A tyrosine on one of the target's helices sits in the middle of this binding site, with a second tyrosine on a nearby loop and arginines and lysines around them. The target is a viral HTH hxlR-type domain-containing protein, or possibly one domain of it.

Target sequence: MTYSNGYRTRRGILNVLLHYHRENTEATNVMILSDLRGRYGMDIKYIGYELRKLAADGMIKRRVYPRERKRDTYSLTDKALNTYKEWII

Starting minibinder, 88 residues: MLTDLEKETDEAEDKLDAALEAAKKKYGDVDPSDAMFIVKNPKPTEEQREKFRKFRKAQDEGNFRLEEKLVKKMPPEVIENLEEIGIY

In silico complex, binder last:
């Protein structure tokens, strides 16, 4: 079975953020992209697209740093934590 | 190394922000996925936009049979764009 890129990307992001949640850490977009490449072999050009979709869906939250956008971090919401412990990619 | 990845990520983020802003000006409050579809397909009918939303919902739910069925109905140029931005 071959999952589509969008399906894999969304679940990959959630799995990465679940990992950081377990380490009591929030992640920047670069951290997420780096982990998608290293853990899942995913080379995703526009992860910000999926990050905004996940935020709109209530699965993640974005902490904004107005002076330095690169510092913006992402973390799982209670909705995501209560729904899944691990997502299949 | 990290600087290159950060630069690429910033450029991608800037493109996405520009696309979202353009879509908001044209259509008001839109879903981020819908905004990207509109910018890449400048004259979508309401039917085309609804079909795209159904495709994204099927994808989110893991309904691969329906996702594939909906994508196969799209023009090749649209499929190519979806692959380029990484949502298919």
């Amino acid at each position: 079975m071959t999952y589509s890129n969008g399906y894999r990307t969304r679940r990959g992001i959630l799995n990465v953020l679940l990992h950081y949640h377990r380490e009591n850490t929030e992640a920047t977009n670069v951290m997420i992209l780096s982990d998608l490449r290293g853990r899942y072999g995913m080379d995703i050009k526009y992860i910000g697209y999926e990050l905004r979709k996940l935020a709109a869906d209530g699965m993640i939250k974005r902490r904004v740093y107005p002076r330095e956008r690169k510092r913006d971090t992402y973390s799982l919401t209670d909705k995501a934590l209560n729904t899944y412990k691990e997502w299949i990619i | 190394m990290l600087t290159d990845l950060e630069k690429e990520t910033d450029e991608a983020e800037d493109k996405l922000d520009a696309a979202l802003e353009a879509a908001k000006k044209k259509y008001g409050d839109v879903d981020p996925s819908d905004a990207m579809f509109i910018v890449k397909n400048p004259k979508p009918t309401e039917e085309q936009r609804e079909k795209f939303r159904k495709f994204r919902k099927a994808q989110d739910e893991g309904n691969f049979r329906l996702e594939e069925k909906l994508v196969k109905k799209m023009p090749p140029e649209v499929i190519e764009n979806l692959e380029e931005i990484g949502i298919y």

The structures here are models, and every effect on binding is a prediction drawn from them, with nothing measured. Each step edits the parent, the best design so far.

## Position 79

Binder Ile79, in helix 5, has no lasting contact with the target. Can isoleucine 79 to valine matter?

It is computed to be favorable, and the variant becomes the parent. Valine also stays clear of the target, while binder Asp60 now sits near the like-charged target Glu50. These contacts do not explain the gain.

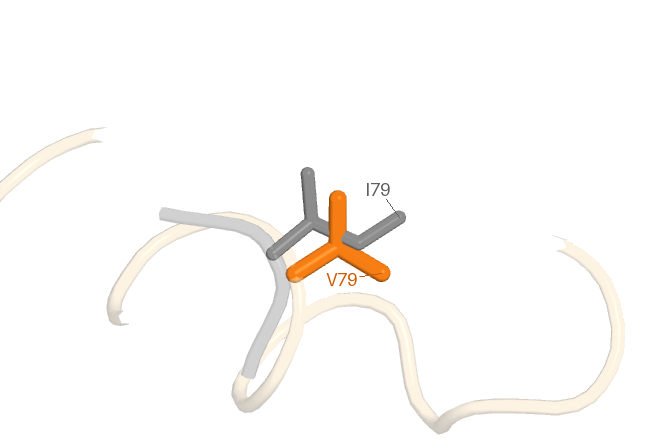
Isoleucine 79 to valine, old side chain gray and new orange; target residues, blue in these close-ups, are too distant to appear. Here and below, any dashes link polar atoms that lie close in one sampled model; the text follows the consensus of the predictions, so the two can differ.

## Positions 36, 52 and 59

Binder Met36 lies against target Tyr46 and Tyr49, Phe52 grazes Tyr49, and Gln59 hydrogen-bonds to target Ser4 while touching Gly6 and Tyr7. What follows from methionine 36 to arginine, phenylalanine 52 to tyrosine and glutamine 59 to glutamate?

Predicted affinity is far lower, and the binder cannot be placed reliably. New charges against aromatic and neutral surfaces may be costly, but no single edit can be blamed.

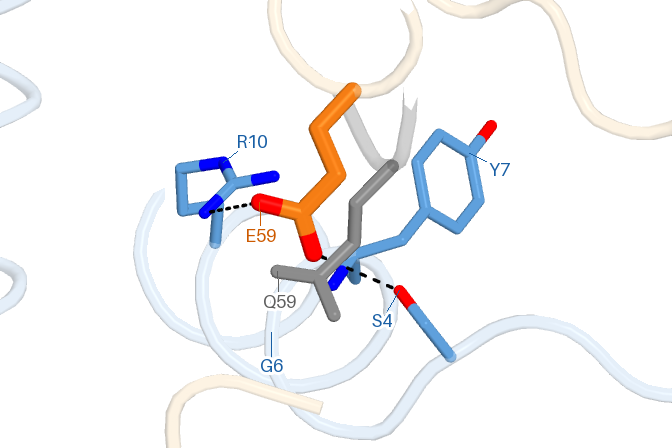
Glutamine 59 to glutamate, with target Ser4, Gly6, Tyr7 and Arg10.

## Positions 6, 33 and 67

What about glutamate 6 to alanine, serine 33 to arginine and glutamate 67 to lysine? Binder Glu6 touches target Val30, Ser33 meets target Lys53 and hydrogen-bonds through its backbone to Tyr49, and Glu67 hydrogen-bonds to target Ser4.

The set is strongly disfavored by the calculation, leaving no trustworthy arrangement. Each edit makes the binder more positive, which may suit this basic site poorly.

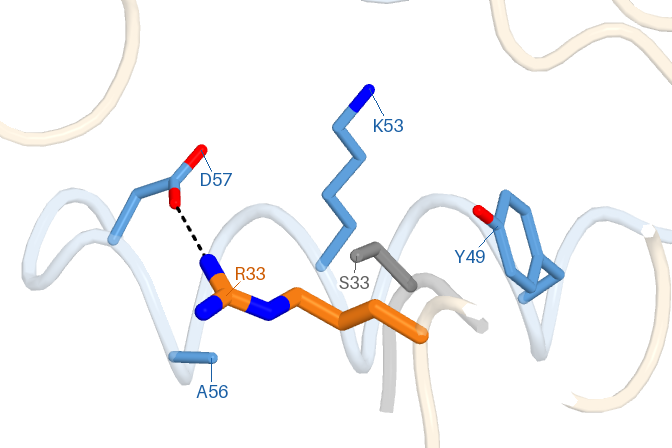
Serine 33 to arginine, with target Tyr49, Lys53, Ala56 and Asp57.

## Positions 20 and 86

Binder Leu20, in helix 1, rests against target Arg52, and the binder's loop residue Gly86 brushes target Asn5 and Gly6. How do leucine 20 to glutamine and glycine 86 to tyrosine fare?

The pair is predicted to be very harmful, and the new contacts are uncertain. Perhaps the loop cannot fit a tyrosine where it had no side chain.

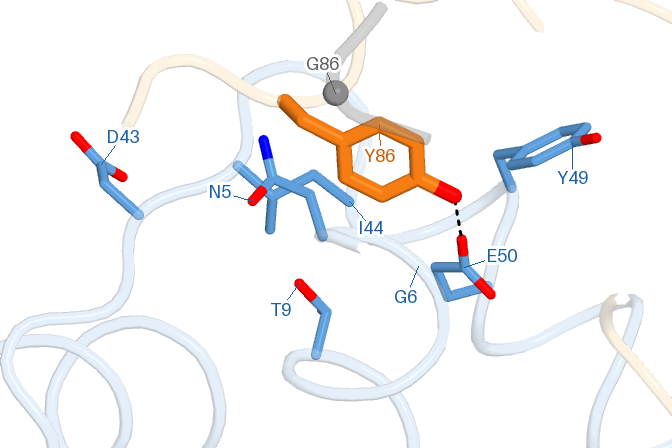
Glycine 86 to tyrosine, with target residues including Asn5, Gly6, Asp43 and Tyr49.

## Positions 59, 67 and 88

Binder Gln59 and Glu67 hydrogen-bond to target Ser4; binder Tyr88 leans on that serine and makes a backbone hydrogen bond to target Asn5. What comes of glutamine 59 to asparagine, glutamate 67 to threonine and tyrosine 88 to threonine?

Predicted affinity is lower, with no dependable model of the complex. The shorter side chains may fail to reach the target's N-terminal segment.

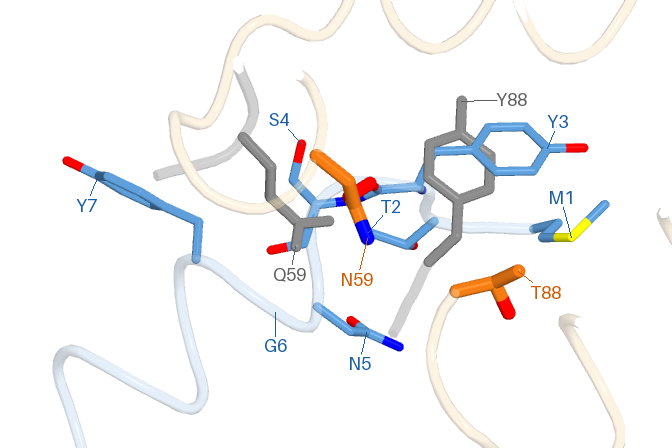
Glutamine 59 to asparagine and tyrosine 88 to threonine, with target Met1 through Tyr7.

## Positions 20, 63 and 86

Now take leucine 20 to glutamine, asparagine 63 to aspartate and glycine 86 to histidine. Binder Leu20 touches target Arg52, loop residue Asn63 has no steady partner, and Gly86 skims target Asn5 and Gly6. Which way does this go?

The set is favored by the calculation and carried forward. Gln20 adds a hydrogen bond to target Arg52, Asp63 remains unengaged, and His86 extends its light contact to target Asp43, Ile44 and Lys45. Binder Glu8 gains a salt bridge to target Arg37, while binder Ser33 loses its backbone bond to Tyr49. Gln20 is evidently tolerable, casting suspicion on the earlier tyrosine at 86, though credit here cannot be divided.

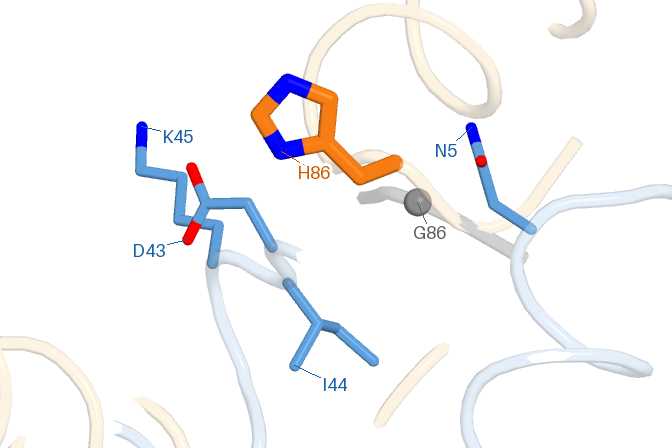
Glycine 86 to histidine, with target Asn5, Asp43, Ile44 and Lys45.

## Positions 32, 43 and 87

Binder Pro32 sits against target Arg52 and Ala56, Lys43 has no regular contact, and Ile87 hydrogen-bonds backbone to backbone with target Gly6. What do proline 32 to aspartate, lysine 43 to glycine and isoleucine 87 to leucine do?

Together they are computed to be highly unfavorable, and the binder's placement becomes doubtful. Losing a proline and adding a glycine could loosen the region around helix 2.

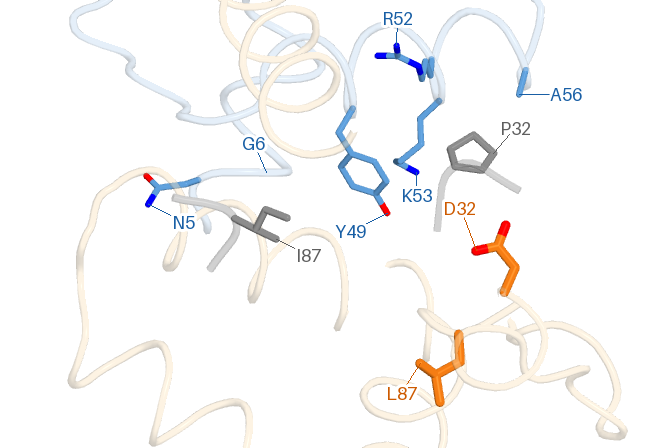
Isoleucine 87 to leucine and proline 32 to aspartate, overlaid on the parent's pose, with target Gly6, Tyr49, Arg52 and Ala56.

## Positions 5, 12 and 88

How would leucine 5 to alanine, alanine 12 to tryptophan and tyrosine 88 to glutamine turn out? Binder Leu5 covers target Val30, Leu33 and Ser34, Ala12 meets target Tyr46, and Tyr88 engages target Ser4 and Asn5.

Predicted affinity is much lower, and no convincing complex emerges. Tryptophan may crowd Tyr46, while the other edits may give up useful packing.

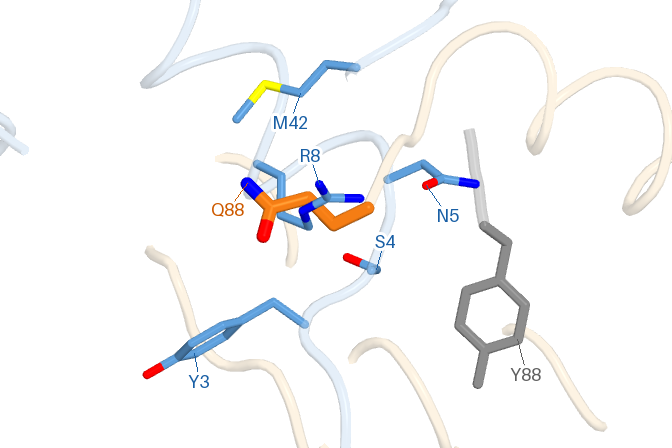
Tyrosine 88 to glutamine, overlaid on the parent's pose, with target Tyr3, Ser4, Asn5, Arg8 and Met42.

## Positions 15, 32 and 67

Binder Lys15 lies along target Tyr46, Pro32 touches target Arg52 and Ala56, and Glu67 hydrogen-bonds to target Ser4. What happens with lysine 15 to leucine, proline 32 to phenylalanine and glutamate 67 to histidine?

This step is heavily disfavored by the calculation, with no reliable contacts to inspect. A phenyl ring could be too bulky for the proline's place, although the other edits may contribute.

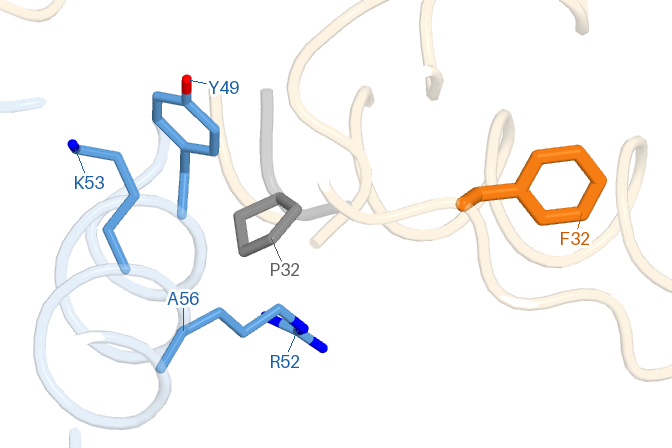
Proline 32 to phenylalanine, overlaid on the parent's pose, with target Tyr49, Arg52, Lys53 and Ala56.

## Position 15

Lysine 15 to glutamate reverses the charge of a binder side chain resting on target Tyr46. What does that do alone?

It is predicted to be harmful, so the parent stays. Glu15 keeps the packing and adds a hydrogen bond to Tyr46, but binder Asp60 loses a backbone bond to target Arg11. A new hydrogen bond need not mean a net gain.

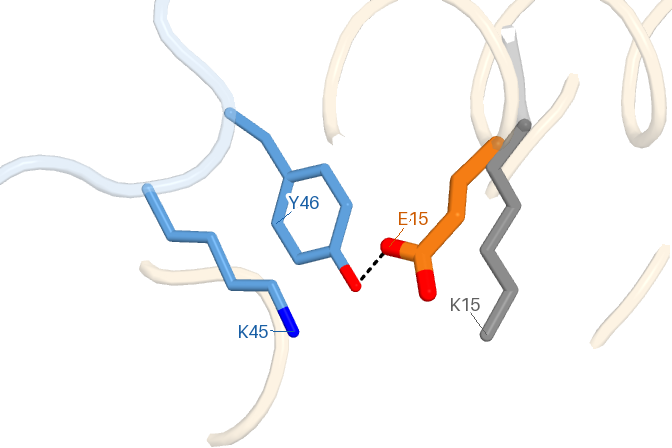
Lysine 15 to glutamate, with target Lys45 and Tyr46.

## Position 9

Binder Thr9, in helix 1, nestles against target Asn29 and Val30. Threonine 9 to valine exchanges its hydroxyl for a methyl. Does the interface notice?

The edit is predicted to be about neutral and is not kept. Valine touches the same residues, probably because its branched shape resembles threonine's.

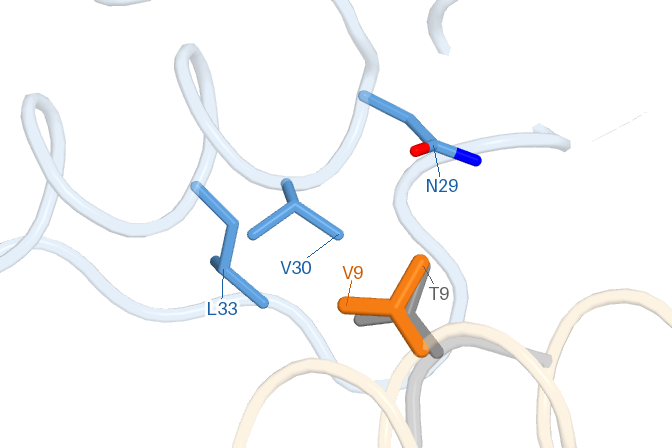
Threonine 9 to valine, with target Asn29, Val30 and Leu33.

## Positions 12 and 17

Farther along that helix, binder Ala12 touches target Tyr46, and Asp17 forms salt bridges with target Arg52 and Arg69. What should we expect of alanine 12 to tyrosine with aspartate 17 to glutamine?

The pair is computed to be very unfavorable, and its binding geometry is unresolved. Glutamine cannot form salt bridges, and a large ring at 12 may again crowd Tyr46; either could be responsible.

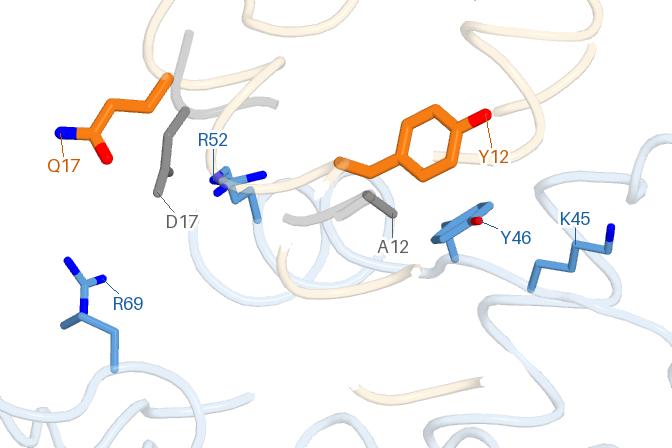
Alanine 12 to tyrosine and aspartate 17 to glutamine, with target Lys45, Tyr46, Arg52 and Arg69.

## Positions 15, 34 and 54

Suppose lysine 15 to glutamate comes with aspartate 34 to glutamate in helix 2 and lysine 54 to alanine in helix 3. Of these binder residues, only Lys15 steadily touches the target, at Tyr46. What is the result?

Predicted affinity is higher, and all three edits enter the parent. Glu15 again hydrogen-bonds to Tyr46, while Glu34 and Ala54 stay off the interface. Binder Glu13 gains a hydrogen bond to the backbone of target Gly48, Thr9 reaches target Leu33, and Ser33 meets target Tyr49. Binder Leu5 leaves target Leu33 and Ser34, and Glu8 releases target Arg37. Since Glu15 alone is disfavored, its companions seem to matter, perhaps by adjusting how the helices sit.

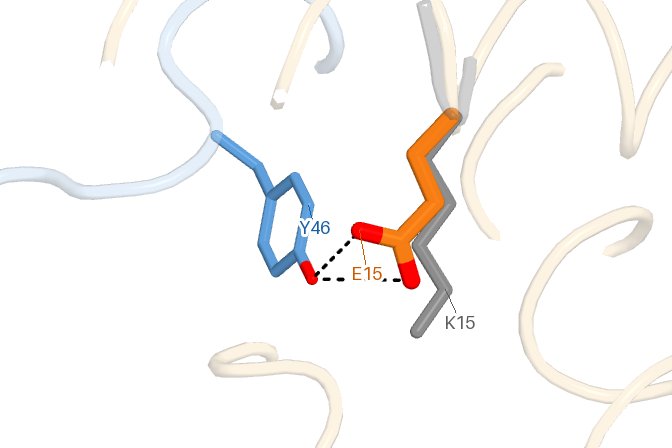
Lysine 15 to glutamate, with target Tyr46.

## Position 9 in the current parent

Binder Thr9 now touches target Leu33 as well as Asn29 and Val30. How does threonine 9 to valine do here?

This time it is disfavored by the calculation. Valine keeps those neighbors, and binder Leu5 and Glu8 regain their former contacts. However, binder Glu6 and Asp10 let go of target Arg71, and Glu13 loses its bond to target Gly48. Helix 1 may settle differently, suggesting that even a conservative edit depends on its background.

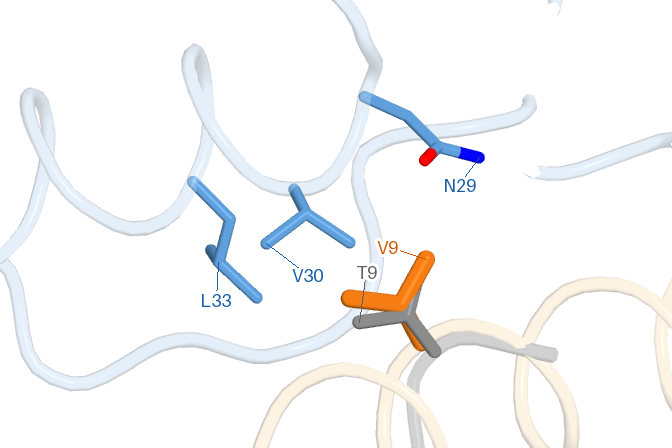
Threonine 9 to valine, beside target Asn29, Val30 and Leu33.

## Positions 2 and 46

Binder Leu2, ahead of helix 1, just reaches target Arg71, and binder Glu46, in helix 3, has no persistent contact. What of leucine 2 to lysine with glutamate 46 to lysine?

The pair is predicted to be helpful and is kept. Lys2 sits near the like-charged Arg71, and Lys46 finds no target partner, so the contacts leave this gain unexplained.

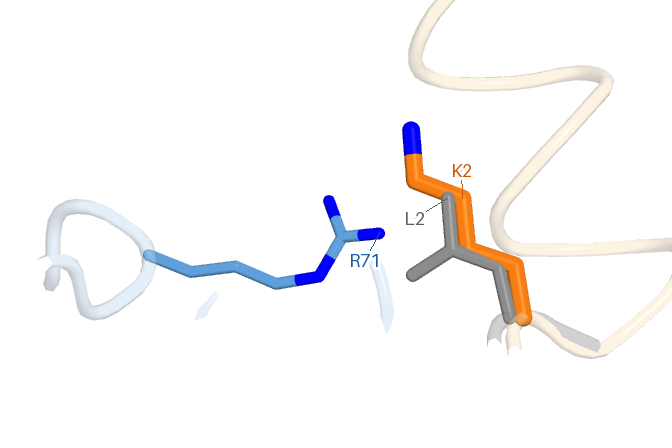
Leucine 2 to lysine, with target Arg71.

## Positions 9 and 62

Where do threonine 9 to glutamate and glycine 62 to asparagine lead? Binder Thr9 sits among target Asn29, Val30 and Leu33, and the binder's loop residue Gly62 grazes target Tyr7.

Predicted affinity is far lower. Yet Glu9 adds a hydrogen bond to Asn29, Asn62 presses against Tyr7, and binder Leu5 recovers target Leu33. Partly burying a charge, or losing glycine's backbone freedom, may cost more than these contacts repay.

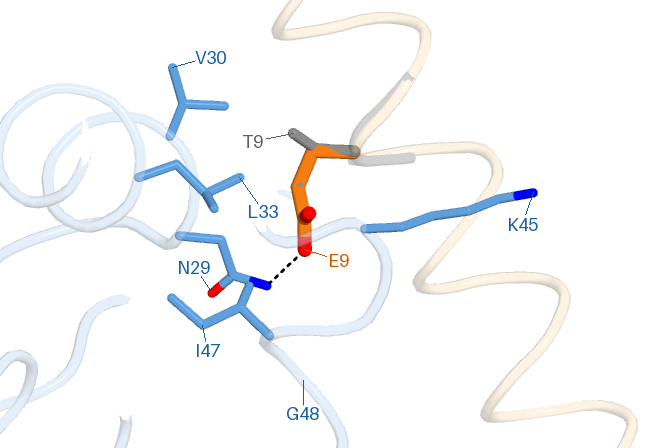
Threonine 9 to glutamate, with target residues including Asn29, Val30 and Leu33.

## Position 10

Binder Asp10, in helix 1, forms a salt bridge with target Arg71. How does aspartate 10 to arginine fare?

It is computed to be unfavorable. Arg10 holds no steady contact, binder Glu6 loses Arg71 too, and binder Glu13 loses its bond to target Gly48. Replacing attraction with repulsion is the likely cause.

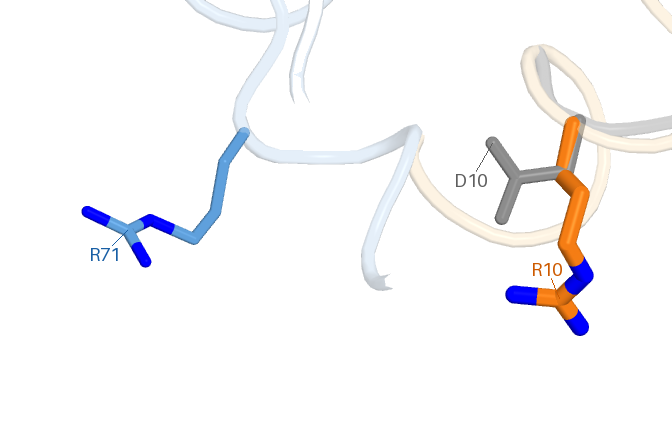
Aspartate 10 to arginine, with target Arg71.

## What the target wants

The best design is the parent formed by the edits at 2 and 46, and its predicted affinity is far higher than the start's. It carries Lys2, Glu15, Gln20, Glu34, Lys46, Ala54, Asp63, Val79 and His86, and its interface is modeled with confidence.

Final sequence: MKTDLEKETDEAEDELDAAQEAAKKKYGDVDPSEAMFIVKNPKPTKEQREKFRAFRKAQDEGDFRLEEKLVKKMPPEVVENLEEIHIY

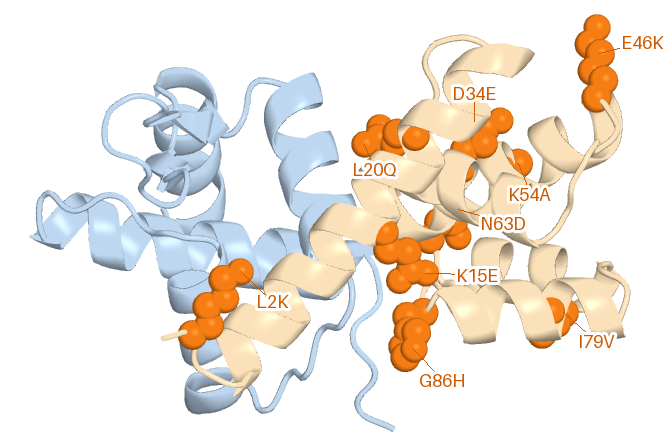
The final complex, target pale blue and binder pale orange, with side chains that differ from the start as orange spheres.

The predictions favor an acidic face on binder helix 1: Glu6 and Asp10 for target Arg71, and Glu13 and Asp17, joined by neutral Gln20, for target Arg52. Around target Tyr46 and Tyr49, they favor packing from small binder residues, Ala12, Pro32 and Ser33, and larger nonpolar ones, Leu16, Met36 and Ile87, with Glu15 and His86 also meeting Tyr46. Binder Leu5 and a compact, uncharged Thr9 cover target Val30. Elsewhere, binder Arg56 and Asp60 pair with target Glu50 and Lys53, while binder Gln59 and Phe64 cover the target's Asn5 to Tyr7 stretch.

The predictions disfavor arginine at binder position 10. They also disfavor combinations that put large rings at 12 or 32, a charge at 9 or 36, or replacements at 59, 67 or 88, though none of those edits is tested alone. Several favored steps include residues off the interface, so such positions deserve attention, and each edit is best judged in the parent that will carry it.